The target is methylated-DNA--protein-cysteine methyltransferase, which repairs DNA by transferring an alkyl group from a damaged guanine to one of its own cysteines. The site in question combines strand residues with an adjoining loop that mixes hydrophobic and charged side chains.

Target sequence: MPAYFYESILGEICIAENNGEITNVYFPNEKLSLDMEIAEAPILKEANNQLQSYLKGQLKEFSLPLNPKGTEFMKKVWIALCEIPYGETASYKDIAEKIGSPKAARAVGLANNRNPIPIIIPCHRVIGKNGSLIGYGGGLELKKTLLSIEER

The starting design is a 92-residue minibinder: MSHPTPEEARAEIVRNIERRNDTAMLKFVESVARISGFPSEGFDALENLSLPVLNALAELSRIPEPTFREARKALRVVEADVRARRAARGRR

Here is the predicted structure of the unmutated complex.
């Protein structure tokens, strides 16, 4: 699957796509587990352009075709995450209720942590009920940074 | 300290890929060959690569589950090699 490396204020990240749809964003410490072809497909260049604009506080909504791999439940969670507005947050319970599974907050948390397209699918916008920051696949410092960008 | 020959570096890369059946590393090697201007499949992708590139791939191949940071380090060597070869042609 085509993937390409991009420099950012978050370090060097890798963005992957399949058939013109974004599938993954990887951070430098993640293990290289994909069958990766190093090629800058046009959608990767566009995804990076939008990502850089987001990191500068200039883009509030991503406009990219996405195809994250996961279970049907995980995909429901990730869709619901994309509906959290820029600069707002939600709890795992809020997301569980939104997808029609009100008792599944723990499973929502697991799906949130397994988000294959962080930043673009805004898993950083899910926080604890009392405002506490809870697990995030890219690390707690990254989550704080992304939330800070959105408060500007 | 002496550097391995190109043949020694290729042999190490082949050995490490075969030992682990490392299809991800083989695909990475094929991508490097394409970027370098010598697209080829399988281990033939190692045949025209420069010694600095072969050394970077050998180092990466020693890591059973490499990170994206480690892959990027090897790609920087590849990109520098491509730039150096283009600069050499431009001076002719």
């Amino acid at each position: 699957m085509p993937a390409y490396f991009y420099e950012s204020i978050l370090g060097e990240i890798c963005i992957a796509e399949n058939n013109g749809e974004i599938t993954n964003v990887y951070f430098p410490n993640e293990k290289l587990s994909l069958d990766m072809e190093i090629a800058e497909a046009p959608i990767l260049k566009e995804a990076n352009n939008q990502l850089q604009s987001y990191l500068k506080g200039q883009l509030k909504e991503f406009s990219l075709p996405l195809n994250p791999k996961g279970t049907e439940f995980m995909k429901k969670v990730w869709i619901a995450l994309c509906e959290i507005p820029y600069g707002e947050t939600a709890s795992y319970k809020d997301i569980a209720e939104k997808i029609g599974s009100p008792k599944a907050a723990r499973a929502v948390g697991l799906a949130n942590n397994r988000n294959p397209i962080p930043i673009i699918i805004p898993c950083h916008r899910v926080i604890g009920k009392n405002g506490s920051l809870i697990g995030y696949g890219g690390g707690l410092e990254l989550k704080k940074t992304l939330l800070s960008i959105e408060e500007r | 300290m002496s550097h391995p020959t190109p043949e020694e570096a290729r042999a190490e890369i082949v050995r490490n890929i075969e030992r682990r059946n490392d299809t991800a590393m083989l695909k990475f090697v094929e991508s490097v060959a394409r970027i370098s201007g010598f697209p080829s499949e399988g281990f033939d992708a190692l045949e025209n690569l420069s010694l600095p590139v072969l050394n970077a791939l050998a180092e990466l191949s020693r890591i059973p589950e490499p990170t994206f940071r480690e892959a990027r380090k090897a790609l920087r060597v590849v990109e520098a090699d491509v730039r150096a070869r283009r600069a050499a042609r431009g001076r002719r």

Binder helix 2 lies against target Asp35, Glu37 and Ile38, while helix 5 and the loop before it meet the strands around target Phe5 and the stretch from target Pro28 to Leu32. All structures and binding outcomes here are computed rather than measured. Each variant is made from the best design so far, the incumbent, and compared with it.

How would binding shift if the binder took on p.Phe28Leu? It is predicted to weaken sharply. In helix 2, Phe28 rests against target Ile38, but with leucine there the binder cannot be placed reliably. Leucine is still hydrophobic, so the ring's size or flat shape may matter. The starting design stays.

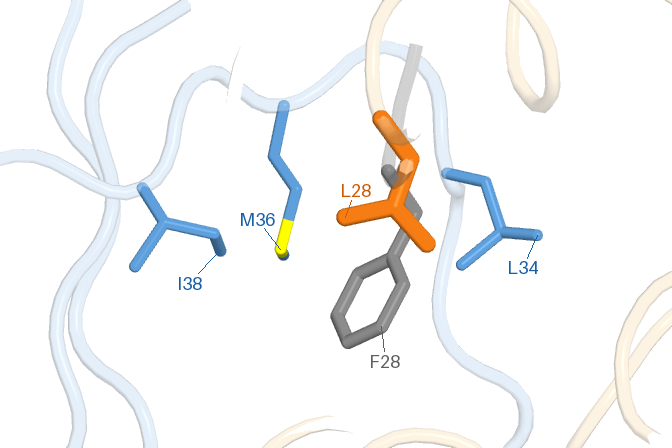
Binder p.Phe28Leu, with the old side chain in gray, the new one in orange, and target Leu34, Met36 and Ile38 in blue. In every panel, a dashed line is a polar contact in that particular model; the description keeps to bonds found in a majority of the models.

Suppose we swap in p.Leu75Ala. Is that an upgrade? No, it is a large predicted downgrade. Leu75 in helix 5 spans target Phe5 and Ile38, whereas alanine reaches only Phe5, and packing against target Pro28 and Glu30 also thins elsewhere. The longer side chain probably ties the strand and loop surfaces together, and leucine is kept.

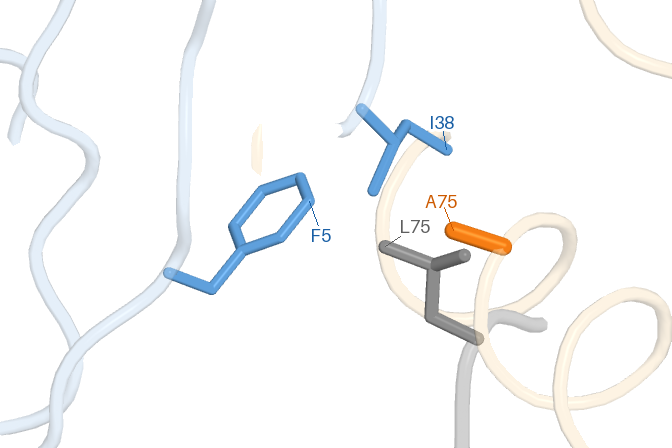
Binder p.Leu75Ala beside target Phe5 and Ile38.

What would you expect p.Ser31Gln to do to binding, if anything? The prediction is that it strengthens it. Serine in helix 2 touches target Ile38 and hydrogen-bonds to its backbone. Glutamine does the same, adds a hydrogen bond to the backbone of target Met36 and lies against target Glu37. Its longer polar reach seems to outweigh the loss of binder Ile35's contact with target Ile38. This variant becomes the incumbent.

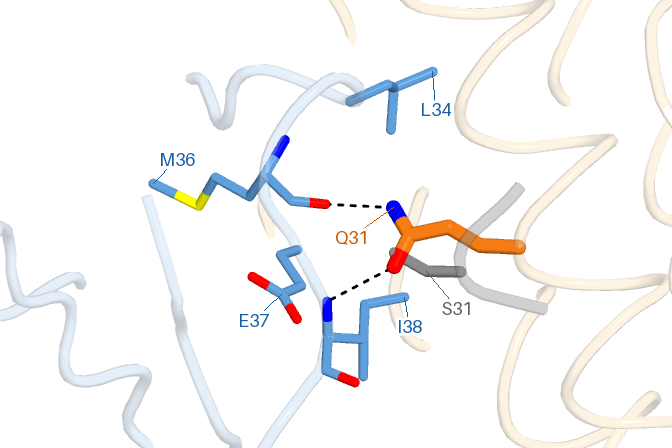
Binder p.Ser31Gln with target Leu34, Met36, Glu37 and Ile38.

Is binding increased, decreased or unchanged by p.Leu60Ser? It is greatly decreased in the prediction. In the incumbent, Leu60 of helix 4 meets target Leu34, while the serine variant has no dependable placement on the target. A small polar side chain may forfeit that hydrophobic contact or unsettle the binder's own packing.

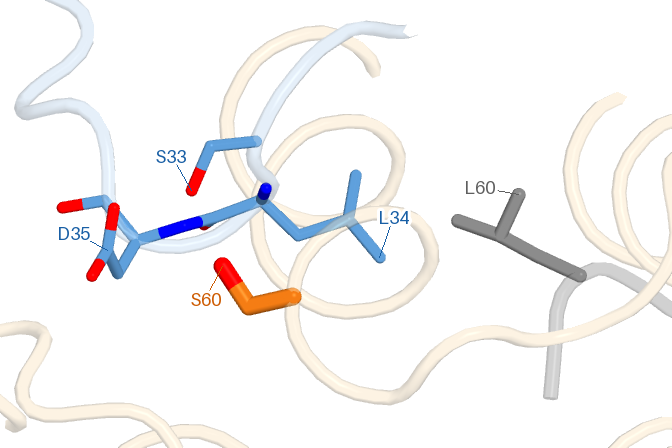
Binder p.Leu60Ser, laid onto the incumbent's pose, near target Ser33, Leu34 and Asp35.

How would binding respond to p.Phe68His? It is expected to weaken severely. Phe68 in helix 5 sits in a largely hydrophobic pocket formed by target Phe5, Glu12, Ile13, Cys14, Tyr26, Phe27, Pro28 and Leu32. Histidine gains hydrogen bonds to the backbone of target Glu12 and Phe27 but loses Cys14 and Tyr26. Burying a polar ring probably costs more than these bonds, and new helix 2 contacts with target Ile38, can repay.

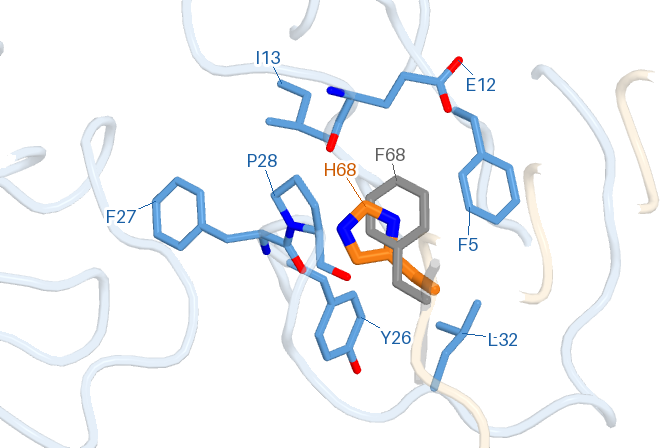
Binder p.Phe68His among target residues including Phe5, Glu12, Tyr26 and Phe27.

Would swapping in p.Thr67Trp be an upgrade? No, the computed result is a steep downgrade. Thr67, in the loop before helix 5, lies against target Asn29 and Glu30. With tryptophan the binding arrangement is uncertain, so we can only infer that the bulky ring fits poorly where the two loops approach.

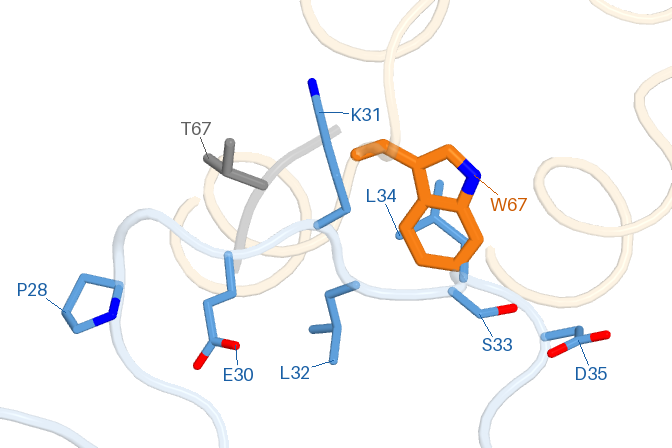
Binder p.Thr67Trp, overlaid on the incumbent's pose, with target Pro28 and Glu30 through Asp35.

What, if anything, should p.Phe68Tyr do to binding strength? It is predicted to reduce it greatly. Tyrosine keeps most of phenylalanine's pocket contacts and hydrogen-bonds to the backbone of target Ile13, but loses target Tyr26. As with histidine, a polar group appears unwelcome here even when it finds a partner, and the extra length may add crowding.

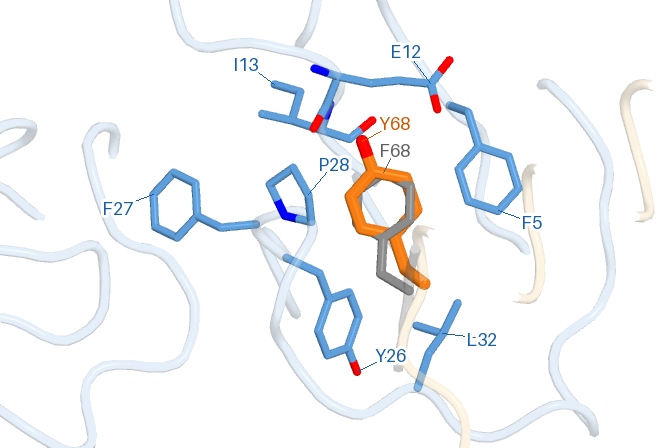
Binder p.Phe68Tyr among target residues including Phe5, Ile13, Tyr26 and Leu32.

How would you classify binding after p.Phe28Trp: increased, decreased or unchanged? Decreased, as modelled. In the incumbent, Phe28 contacts target Leu34. Tryptophan also reaches target Met36 and Ile38, but binder Gln31 stops packing against Ile38. The larger ring may win its contacts at its neighbour's expense.

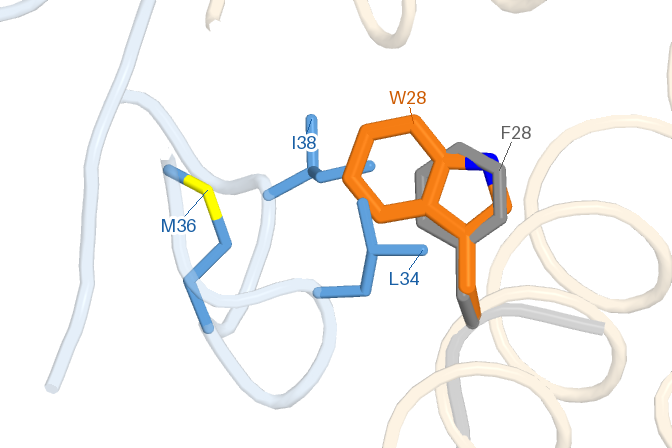
Binder p.Phe28Trp with target Leu34, Met36 and Ile38.

Which way would binding move, if at all, with p.Pro66Tyr? It is predicted to fall a long way. Both loop residues touch target Leu34, but the backbone hydrogen bond to target Leu32 disappears with tyrosine. Binder Met25 and Leu60 also lose target Leu34, and Thr67 loses target Glu30, although Arg34 gains a bond to the target backbone. Proline's rigidity plausibly holds the binder loop in register.

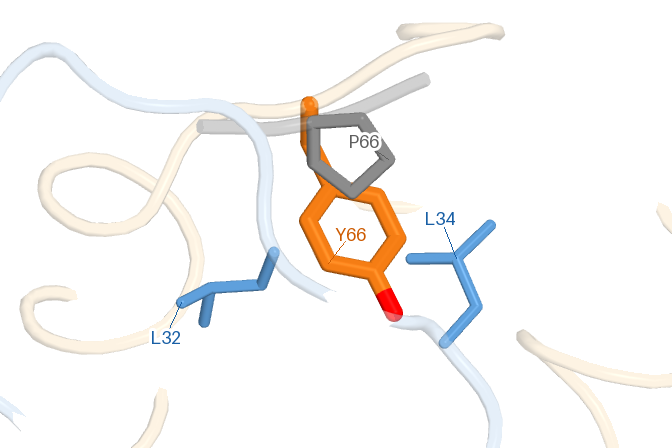
Binder p.Pro66Tyr beside target Leu32 and Leu34.

Suppose the binder carries p.Ala24Arg. Does binding improve? No, it is expected to worsen. Ala24 in helix 2 nestles against target Leu34 and Asp35. Arginine forms a salt bridge with that aspartate but gives up the leucine. An exposed charge pair may be worth less than the close fit of a small side chain.

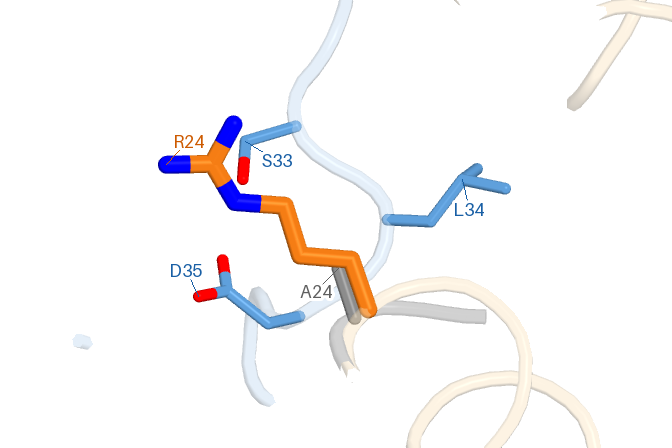
Binder p.Ala24Arg near target Ser33, Leu34 and Asp35.

What effect would you expect from p.Glu65Asp? Essentially none on predicted binding. Glu65 in the binder loop leans on target Lys31, and the shorter aspartate keeps that contact while adding a hydrogen bond involving the backbone. The extra bond brings no evident benefit, so glutamate stays.

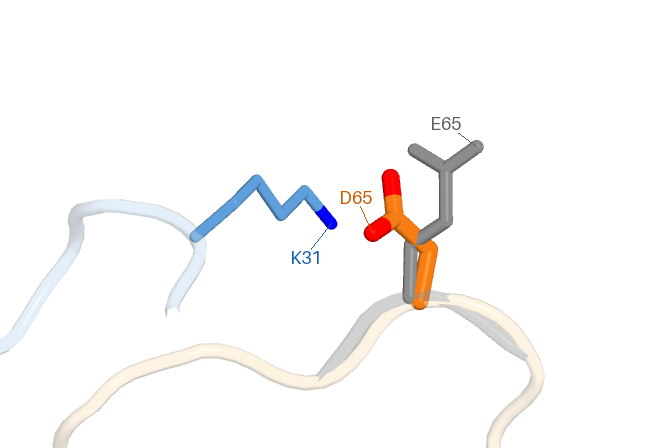
Binder p.Glu65Asp beside target Lys31.

Does p.Phe28Met raise binding, lower it or leave it alone? It lowers computed binding. Methionine retains phenylalanine's contact with target Leu34 and adds target Ile38, so the contacts do not explain the loss. Taken with leucine and tryptophan, it suggests that this position prefers a rigid ring of phenylalanine's size.

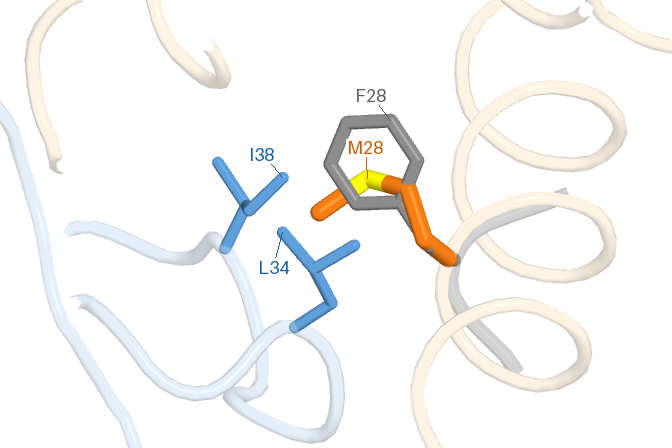
Binder p.Phe28Met with target Leu34 and Ile38.

How would binding shift with p.Glu65Ser? It is predicted to stay about the same. Serine touches target Lys31 as glutamate does, despite being shorter and uncharged. Neither length nor negative charge seems essential here, and the incumbent stands.

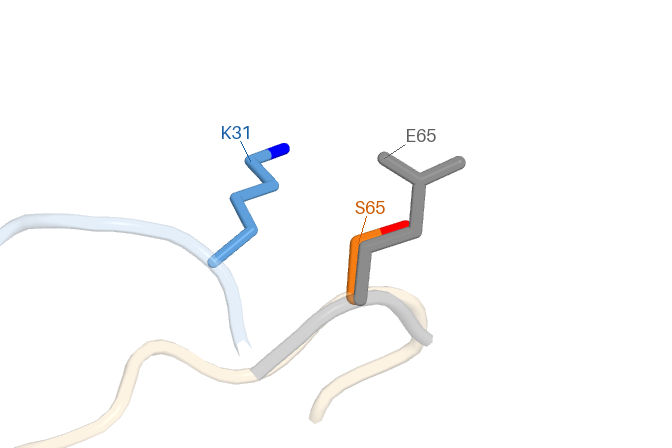
Binder p.Glu65Ser beside target Lys31.

Say we introduce p.Arg72His. Is that a step up? No, it is a modelled step down. Arg72 in helix 5 lies against target Phe5 and Glu12, forming a salt bridge with the latter. Histidine touches both but offers a hydrogen bond in place of the bridge. Arginine's reach or charge probably suits this acidic edge better, and new helix 2 contacts with target Ile38 do not compensate.

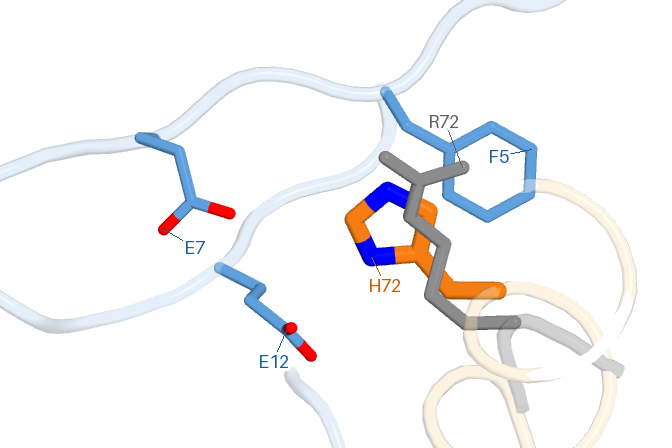
Binder p.Arg72His with target Phe5, Glu7 and Glu12.

What do you think p.Gln31Phe does to binding? It is predicted to weaken it drastically. Phenylalanine still touches target Ile38, but loses target Glu37 and both of glutamine's hydrogen bonds to the backbone of target Met36 and Ile38. This stretch of backbone appears to need a polar partner.

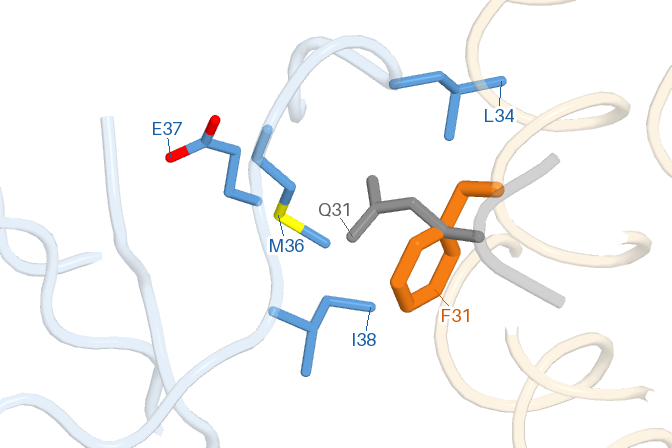
Binder p.Gln31Phe with target Leu34, Met36, Glu37 and Ile38.

Is binding stronger, weaker or the same with p.Arg69Leu? Weaker, by prediction. In helix 5, leucine preserves arginine's packing and backbone hydrogen bond with target Pro28, but loses the hydrogen bond to target Asn29. Binder Thr67 also parts from target Glu30, suggesting that arginine helps secure this part of the loop.

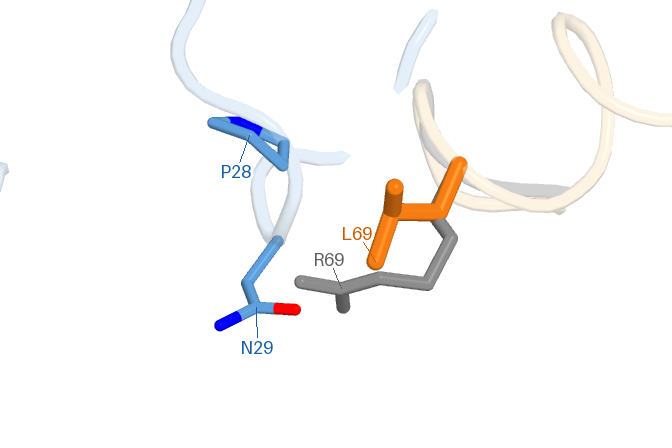
Binder p.Arg69Leu beside target Pro28 and Asn29.

How would binding shift if the binder took on p.Phe68Val? It is predicted to strengthen. Valine keeps the backbone hydrogen bond to target Glu30 and every pocket contact except target Glu12. Binder Ala71 now meets target Phe5, while binder Ile35 touches target Ile38 and binder Arg34 bonds to its backbone. In exchange, binder Met25 loses target Leu34, Gln31 its bond to target Met36, and Arg72 its salt bridge with target Glu12. A compact side chain without the polarity of histidine or tyrosine may let the binder seat more comfortably. This variant becomes the incumbent.

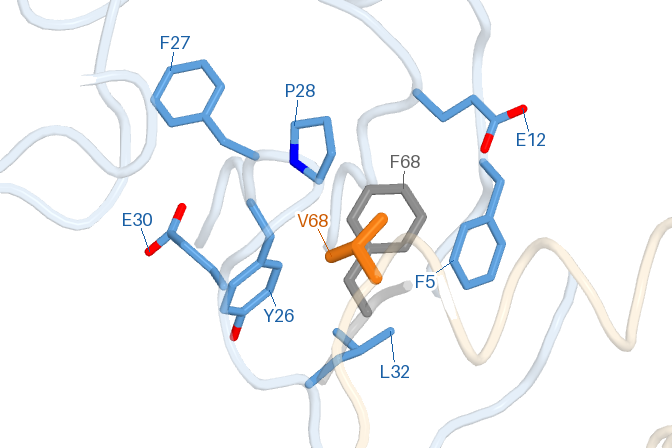
Binder p.Phe68Val among target residues including Phe5, Tyr26, Pro28 and Leu32.

The best design overall carries the mutations p.Ser31Gln and p.Phe68Val. Its interface is confidently modelled, and it is predicted to bind far better than the start.

Its sequence is: MSHPTPEEARAEIVRNIERRNDTAMLKFVEQVARISGFPSEGFDALENLSLPVLNALAELSRIPEPTVREARKALRVVEADVRARRAARGRR

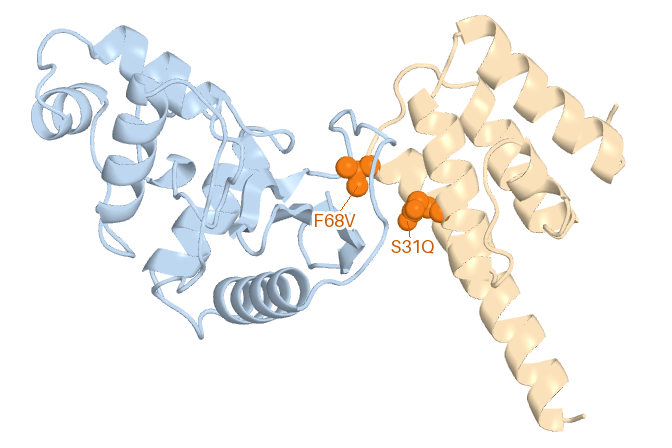
The whole final complex, with the target in pale blue, the binder in pale orange, and binder Gln31 and Val68 as orange spheres.

What, then, does this target want from a binder? In helix 5, the predictions favor a compact nonpolar residue at position 68, where valine beats phenylalanine and polar rings fare much worse. They favor leucine over alanine at 75, spanning target Phe5 and Ile38, and arginines at 69 and 72 beside target Asn29 and Glu12.

Along the target loop, they favor glutamine at binder position 31 for hydrogen bonding to the backbone, with binder Ala24, Phe28, Leu60 and Pro66 gathered around target Leu34. Binder position 65 tolerates either acid or serine. The predictions argue against aromatic bulk at binder positions 31, 66 and 67, arginine at 24, serine at 60, and treating hydrophobic residues as interchangeable at 28. They also caution against judging a mutation by one new hydrogen bond or salt bridge, since several variants gain one and still lose predicted binding.